Biochemist: The target is the UPF0213 protein MGAS10750_Spy1258 from Streptococcus pyogenes serotype M4: MTTKKAYMYVLECVDKTLYTGYTTDLKKRLATHNAGKGAKYTRYRLPVSLLYYEVFDSKEAAMSAEALFKKRKTRSQKLAYIATHQKEKKNH

The starting antibody Fv, with heavy (HC) and light (LC) chains each numbered sequentially, is: VH: QVQLQQSGAELVRPGTSVKVSCKASGYTFTKYIIQWIKQRPGQGLEWIGVIQLRTGTTDYNANFKGKATLTADKSSSIVYMQLSSLTSDDSAVYFCARGYNLSALGAGYWGQGTTLTVSS VL: DVVMTQTPLSLPVSLGDQASISCSSSQSVEDENGNNYLHWYLQKPGQSPKLLIYKASNRASGVPDRFSGSGSGTYFTLKISRVEAEDLGVYFCSQFFYGQGTFGGGTKLEIK

Predicted starting complex, target first:
């Protein structure tokens, strides 16, 4: 019944590019990225900030969401999706 | 104006080490990456590695792991490349280069080059 | 390793000719944002390389509009609409993607 939280997340890099990932610990993962110990993509595009995330009941669900977000959306579609879903989160 | 001023030509013996410097000016040193590139006479450009000045993190071409070491002095805005266990194959011109802008990671501003001659 | 292959190795021209240089990569250099991390440089004898085109199609500051870049993924082209004497030298394509860089072997643009 109790599940570990997992996250699909989106970073904004210094050059305004988006990086999509998954993690079980958002704070730790963001700190790892900004220490230059994260993905090679972000390592040379620091600093990065957390732009968006979604919560899932499992790692598998978060990894699947990450893959679909990367594969199935252009940059414009990603930004539009985030804008819509950030507005919903903010209102809650 | 962005400038990268490299240290002067080196004439050294095989088996020794050398440290080439690249002094950066005209921009915020820690905002940009610095790459190093090798060019042997009559040959093309060969990427050596990169240093992230914000974090000190480095990555190297596999052919230069154990050969090249990149470091920086943030207070003086200098990047160093040390080459170890020198052989005649290390004789080349070495360039440092900064990314063109934050969006383009390609080498946009180049130092003048440092000629290294390794001879017995 | 991402291998960059340039063709031709040598491109003899007359001044005023159109020139075209190709570069292919062994892996895609396109990221999840649609950016192509393919760059073009010119090196004249005795000089440091100069950036001409960054991210496939963007001219660097001060680069004349007779230079244009195109392509995506694994295949890229640099075109010079009318070659001038100052354009002679060696052209290199390069990628810097995920903290790993490579250069093409070069194309020498020279007078026939």
């Amino acid at each position: 019944m109790t599940t570990k939280k997992a996250y699909m997340y989106v970073l904004e890099c210094v050059d305004k590019t988006l990086y999509t990932g998954y993690t079980t610990d958002l704070k730790k993962r963001l700190a790892t990225h900004n220490a230059g110990k994260g993905a090679k993509y972000t390592r040379y595009r620091l600093p990065v900030s957390l732009l968006y995330y979604e919560v899932f009941d499992s790692k598998e669900a978060a990894m699947s969401a990450e893959a679909l977000f990367k594969k199935r959306k252009t940059r414009s579609q990603k930004l539009a999706y985030i804008a819509t879903h950030q507005k919903e989160k903010k209102n809650h | 104006q962005v400038q990268l001023q490299q240290s002067g030509a080196e004439l050294v013996r095989p088996g020794t080490s050398v440290k080439v410097s690249c002094k950066a000016s005209g921009y915020t040193f820690t905002k940009y990456i610095i790459q190093w590139i090798k060019q042997r006479p009559g040959q093309g450009l060969e990427w050596i590695g990169v240093i992230q000045l914000r974090t000190g993190t480095t990555d190297y071409n596999a052919n230069f792991k154990g050969k090249a070491t990149l470091t920086a002095d943030k207070s003086s805005s200098i990047v160093y490349m040390q080459l170890s266990s020198l052989t005649s194959d290390d004789s080349a011109v070495y360039f440092c280069a900064r990314g063109y802008n934050l969006s383009a990671l390609g080498a946009g501003y180049w130092g003048q080059g440092t000629t290294l001659t390794v001879s017995s | 390793d991402v291998v960059m292959t340039q063709t031709p190795l040598s491109l003899p021209v007359s001044l005023g000719d159109q020139a075209s240089i190709s570069c292919s990569s062994s892996q895609s250099v396109e990221d999840e944002n649609g950016n192509n991390y393919l760059h073009w440089y010119l090196q004249k004898p005795g000089q440091s390389p100069k950036l001409l085109i960054y991210k496939a199609s963007n001219r660097a500051s001060g680069v004349p509009d007779r230079f244009s870049g195109s392509g995506s993924g694994t295949y890229f082209t640099l075109k010079i609409s009318r070659v001038e004497a100052e354009d002679l030298g060696v052209y290199f394509c390069s990628q810097f993607f995920y903290g790993q860089g490579t250069f093409g072997g070069g194309t020498k643009l020279e007078i026939k």

Structural biologist: All structures and binding effects here are computed, and would need experiments to confirm them.

Biochemist: What does LC Y98->H do to binding?

Structural biologist: It is predicted to weaken binding sharply. LC Y98, in CDR-L3, rests against target loop residue Y41. With histidine, no reliable binding pose emerges. The smaller, more polar ring may serve that contact poorly, but that is only an inference.

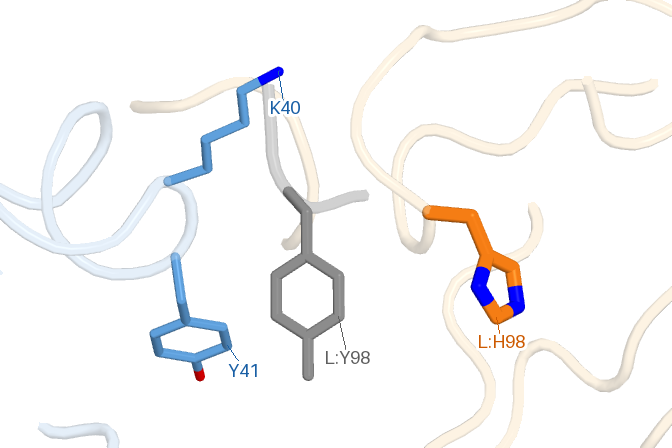
LC Y98->H is overlaid on the reference pose near target K40 and Y41, with the old side chain gray, the new one orange and target residues blue. The close-ups each come from a single predicted structure, whose polar contacts are dashed; the text follows the consensus of the predictions, so the two can differ.

Biochemist: Evaluate HC R54->Y + LC D31->M: better binder, worse binder, or equivalent?

Structural biologist: A much worse binder, by prediction. HC R54 in CDR-H2 lies against target L46 and P47, while LC D31 in CDR-L1 hydrogen-bonds to target Y41. Methionine cannot reproduce that bond, but the variant has no dependable pose and either mutation could be responsible.

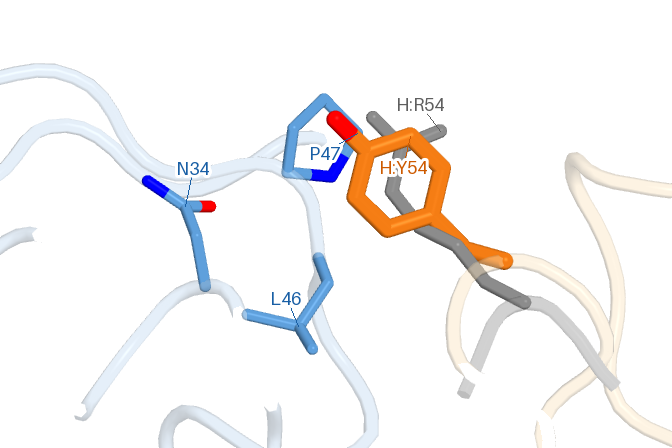
HC R54->Y is shown with target N34, L46 and P47.

Biochemist: Does LC Y37->R weaken or strengthen the grip on the target?

Structural biologist: It weakens the predicted grip. LC Y37 in CDR-L1 hydrogen-bonds to and leans on target R45. Arginine gains a salt bridge to target D15 but puts a positive charge beside R45. Elsewhere, LC F96 picks up target Y44, while LC E32 loses its contact with target Y19 and its salt bridge to target K78. The repulsion and lost contacts probably outweigh the gains.

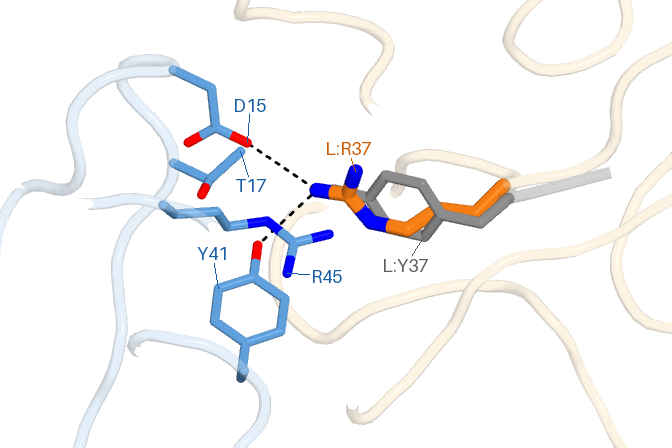
LC Y37->R is shown with target D15, T17, Y41 and R45.

Biochemist: I'm worried HC L105->Q + LC E32->Y might wreck binding. Should I be?

Structural biologist: Yes, binding is predicted to worsen greatly, with no convincing pose. HC L105 in CDR-H3 lies against target R45. LC E32 in CDR-L1 touches target Y19, hydrogen-bonds to the backbone and side chain of target T20, and holds target K78 through a salt bridge and a backbone hydrogen bond. This variant cannot separate the two mutations' effects.

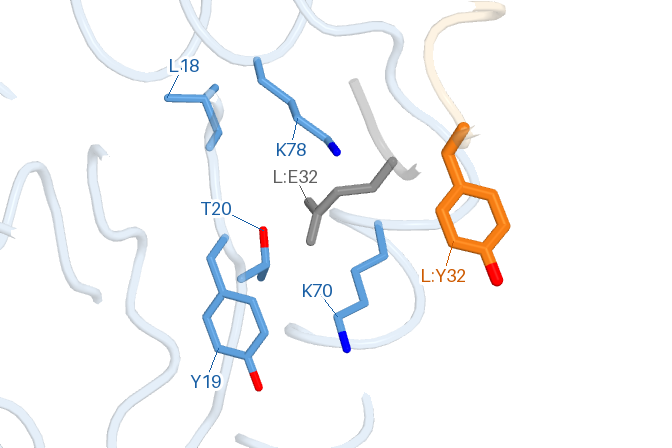
LC E32->Y is overlaid on the reference pose near target L18, Y19, T20, K70 and K78.

Biochemist: What does LC D31->M + LC G99->I do to binding?

Structural biologist: Predicted binding falls steeply, and the complex cannot be placed reliably. Methionine again removes the carboxylate that bonds to target Y41. LC G99 in CDR-L3 only grazes target Y44, and a branched isoleucine might crowd or stiffen that loop. Both variants with LC D31->M fare badly, but neither isolates it.

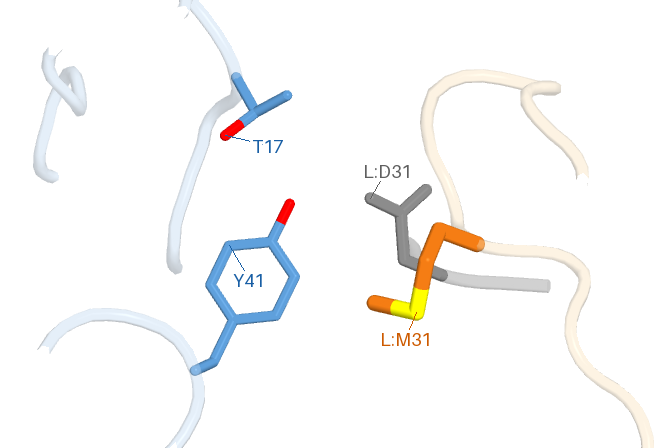
LC D31->M is overlaid on the reference pose near target T17 and Y41.

Biochemist: Is HC D59->T a better binder, a worse one, or equivalent?

Structural biologist: Far worse in the predictions. HC D59 in CDR-H2 forms a salt bridge with target R43, and both touches and hydrogen-bonds to target Y44. The threonine variant has no trustworthy pose, probably because a neutral hydroxyl cannot replace a carboxylate engaging both residues.

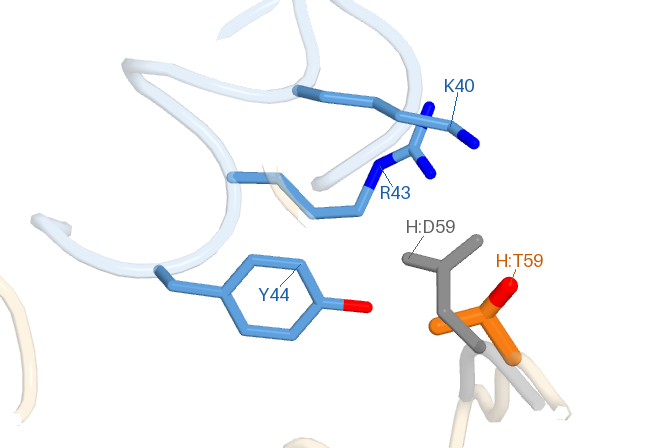
HC D59->T is overlaid on the reference pose near target K40, R43 and Y44.

Biochemist: Would HC V50->K loosen or tighten the grip?

Structural biologist: It is expected to loosen it greatly. HC V50 in CDR-H2 sits against the ring of target Y44, as does HC I33. Lysine yields no clear binding mode. A long, charged side chain likely suits this nonpolar contact poorly, especially on a target loop already rich in positive charge.

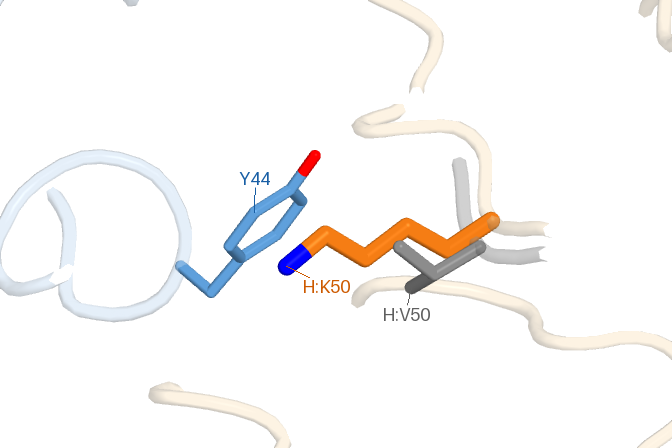
HC V50->K is overlaid on the reference pose near target Y44.

Biochemist: Should I worry about HC V50->W + LC D31->F?

Structural biologist: Yes, the prediction is a large loss of binding, without a credible pose. Tryptophan keeps HC position 50 hydrophobic but may be too bulky beside target Y44. Phenylalanine cannot make LC D31's hydrogen bond to target Y41. Either or both could matter.

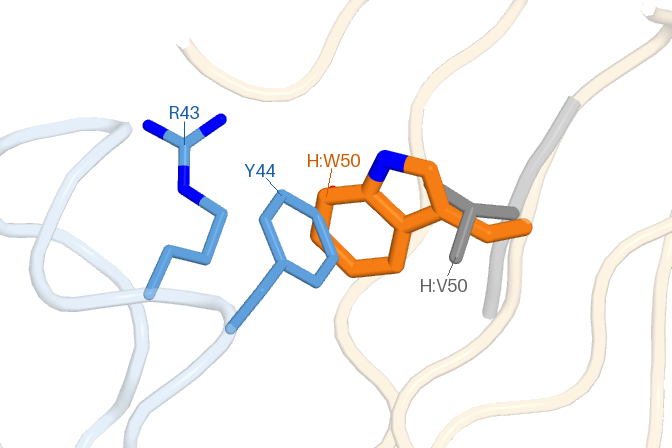
HC V50->W is overlaid on the reference pose near target R43 and Y44.

Biochemist: What does LC E32->Y do by itself?

Structural biologist: It severely weakens predicted binding, so it needs no help from HC L105->Q to leave the pose unresolved. Glutamate links the target's strand at T20 to its helix at K78. A bulky, uncharged tyrosine cannot form the salt bridge and probably disrupts the hydrogen bonds too.

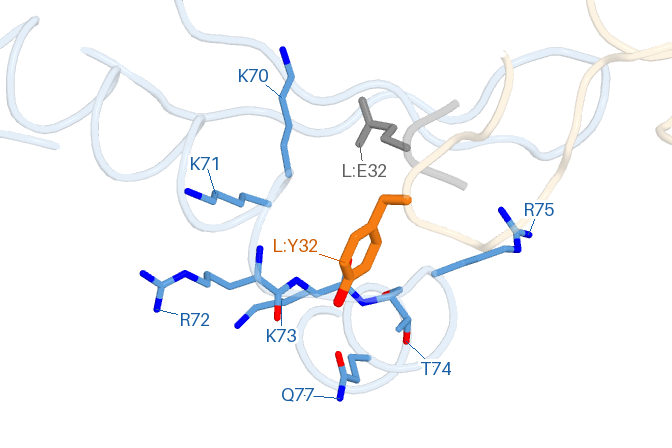
LC E32->Y is overlaid on the reference pose near target K70, K73, R75 and their neighbors.

Biochemist: Evaluate HC T57->G: better, worse, or equivalent?

Structural biologist: A much worse predicted binder, with no settled pose. HC T57 in CDR-H2 hydrogen-bonds to the backbone of target G36 and touches target R43. Glycine has no side chain to offer either, and may also make the loop floppier.

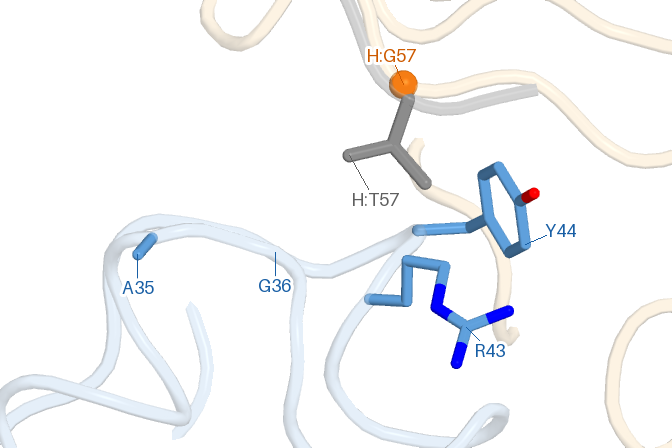
HC T57->G is overlaid on the reference pose near target A35, G36, R43 and Y44.

Biochemist: Does HC T55->V weaken or strengthen the grip?

Structural biologist: It strengthens the modelled grip. HC T55 in CDR-H2 touches target A35 and G36 without a hydrogen bond. Valine keeps A35 and trades G36 for target L46, while LC N33 gains contact with target R75. Swapping a hydroxyl for a methyl preserves the shape and plausibly suits these nonpolar neighbors. This variant becomes the reference.

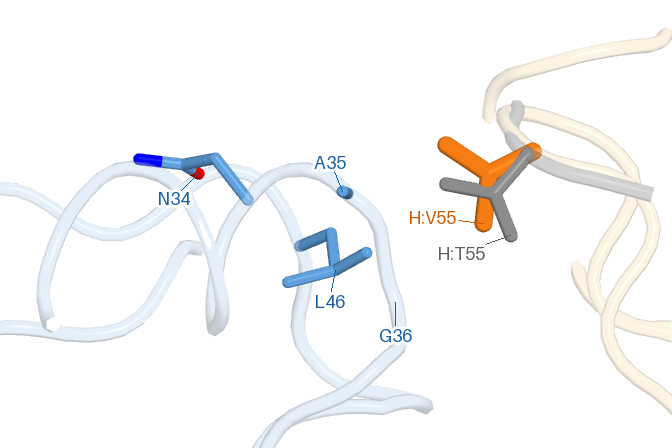
HC T55->V is shown with target N34, A35, G36 and L46.

Biochemist: Could HC Q52->L + LC Y98->S wreck binding?

Structural biologist: Yes, predicted binding is far below the new reference, and no firm pose appears. HC Q52 in CDR-H2 hydrogen-bonds to the backbone of target R43 and contacts target Y44; leucine's side chain cannot make that bond. Serine offers target Y41 much less surface than LC Y98 does. Their separate costs are unknown.

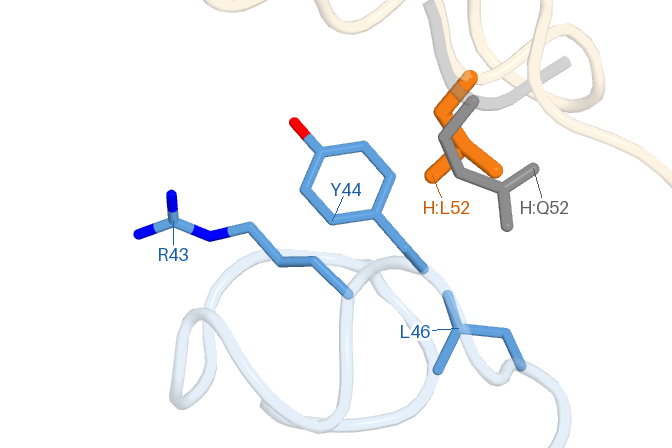
HC Q52->L is overlaid on the reference pose near target R43, Y44 and L46.

Biochemist: What does LC Y37->F + LC Y98->E do to binding?

Structural biologist: It strengthens predicted binding. LC F37 gives up tyrosine's hydrogen bond to target R45 and only brushes target D15, Y41 and R45. LC E98 keeps contact with target Y41 and adds target K40, whose positive charge may favor glutamate, though no salt bridge is seen. LC F97 also gains contact with target Y41 and a backbone hydrogen bond to target R45. Neither mutation can take the credit alone, but LC position 98 evidently need not be aromatic. Both carry forward into the reference.

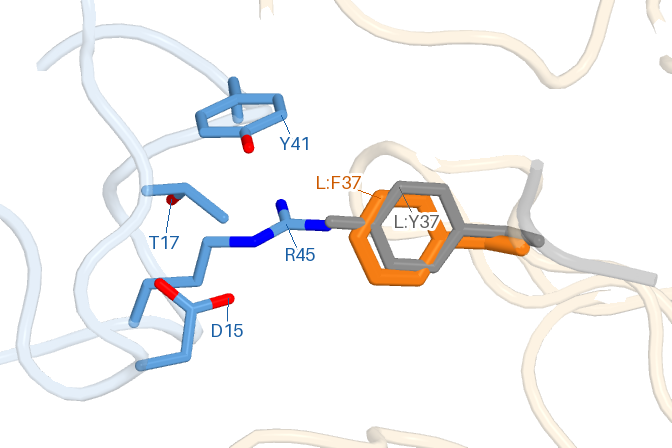
LC Y37->F is shown with target D15, T17, Y41 and R45.

Biochemist: How does LC N35->D + LC G99->P compare: better, worse, or equivalent?

Structural biologist: It is a worse predicted binder. LC position 35, in CDR-L1, hardly reaches target T17 with either residue. Proline presses on target K40 and Y44, which glycine only skims, but LC F96 loses target Y44 and LC F97 loses both target Y41 and its bond to target R45. Proline may reshape CDR-L3, although it is not tested alone.

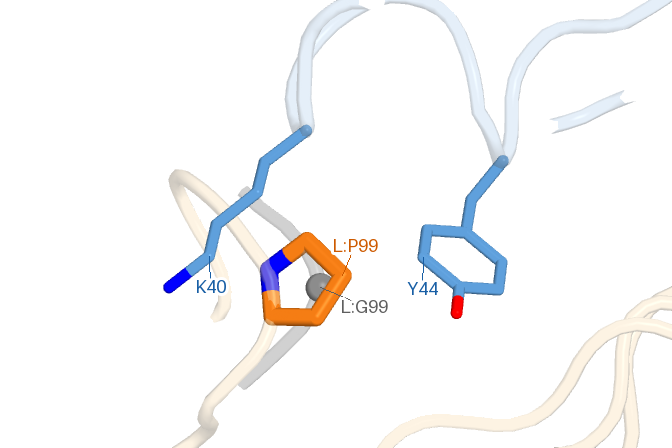
LC G99->P is shown with target K40 and Y44.

Biochemist: Does HC L102->K loosen or tighten the grip?

Structural biologist: It is predicted to tighten it, and becomes the reference. In CDR-H3, both leucine and lysine make only glancing contact with target V14 and D15, so the contacts do not explain the gain. Longer-range attraction to D15 is conceivable.

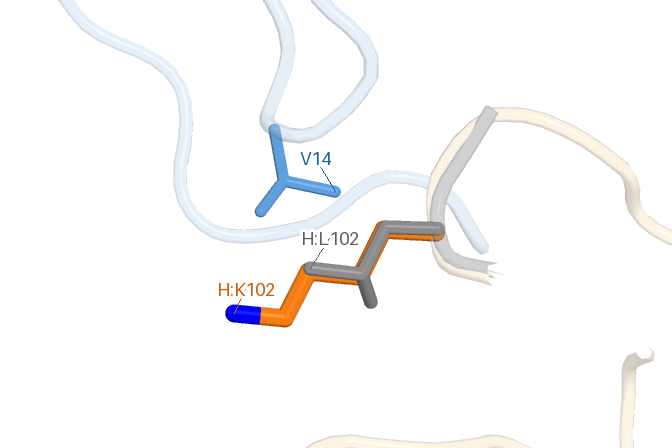
HC L102->K is shown with target V14.

Biochemist: Which design is best overall?

Structural biologist: The one carrying HC T55->V + HC L102->K + LC Y37->F + LC Y98->E. It is predicted to bind far better than the start, with a confidently modelled interface: VH: QVQLQQSGAELVRPGTSVKVSCKASGYTFTKYIIQWIKQRPGQGLEWIGVIQLRVGTTDYNANFKGKATLTADKSSSIVYMQLSSLTSDDSAVYFCARGYNKSALGAGYWGQGTTLTVSS VL: DVVMTQTPLSLPVSLGDQASISCSSSQSVEDENGNNFLHWYLQKPGQSPKLLIYKASNRASGVPDRFSGSGSGTYFTLKISRVEAEDLGVYFCSQFFEGQGTFGGGTKLEIK

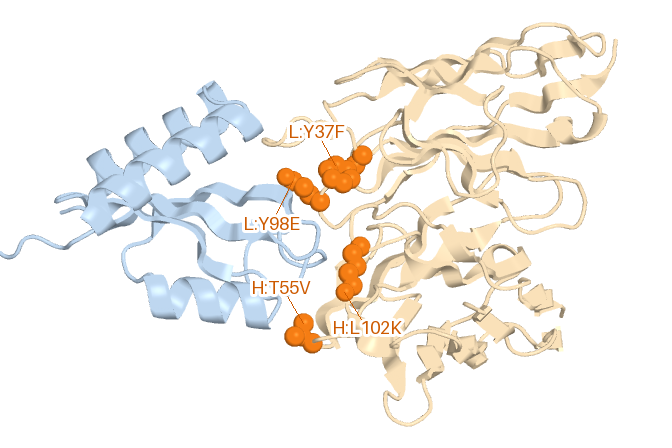
The whole final complex shows the target in pale blue, the binder in pale orange and the mutated side chains as orange spheres.

Biochemist: What does this target want from a binder?

Structural biologist: The predictions favor surrounding the target's K40 to P47 loop with compact nonpolar groups and well-placed polar partners. HC I33, HC V50 and LC F96 meet target Y44, and HC V55 covers target A35 and L46. HC Q52 and HC T57 hydrogen-bond to the target backbone, as does LC N33 at target L18. Acidic residues suit HC D59 at target R43, LC E32 at target T20 and K78, and LC D31 at target Y41.

They also favor LC F37 together with LC E98, with LC F97 engaging target Y41 and R45, and lysine at HC position 102. They argue against removing the carboxylate at HC D59 or LC E32, stripping HC T57's side chain, and putting histidine at LC position 98 or positive charge at HC position 50 or LC position 37. More tentatively, since the evidence comes from paired mutations, they favor keeping HC V50 small and leaving LC D31 and LC G99 alone.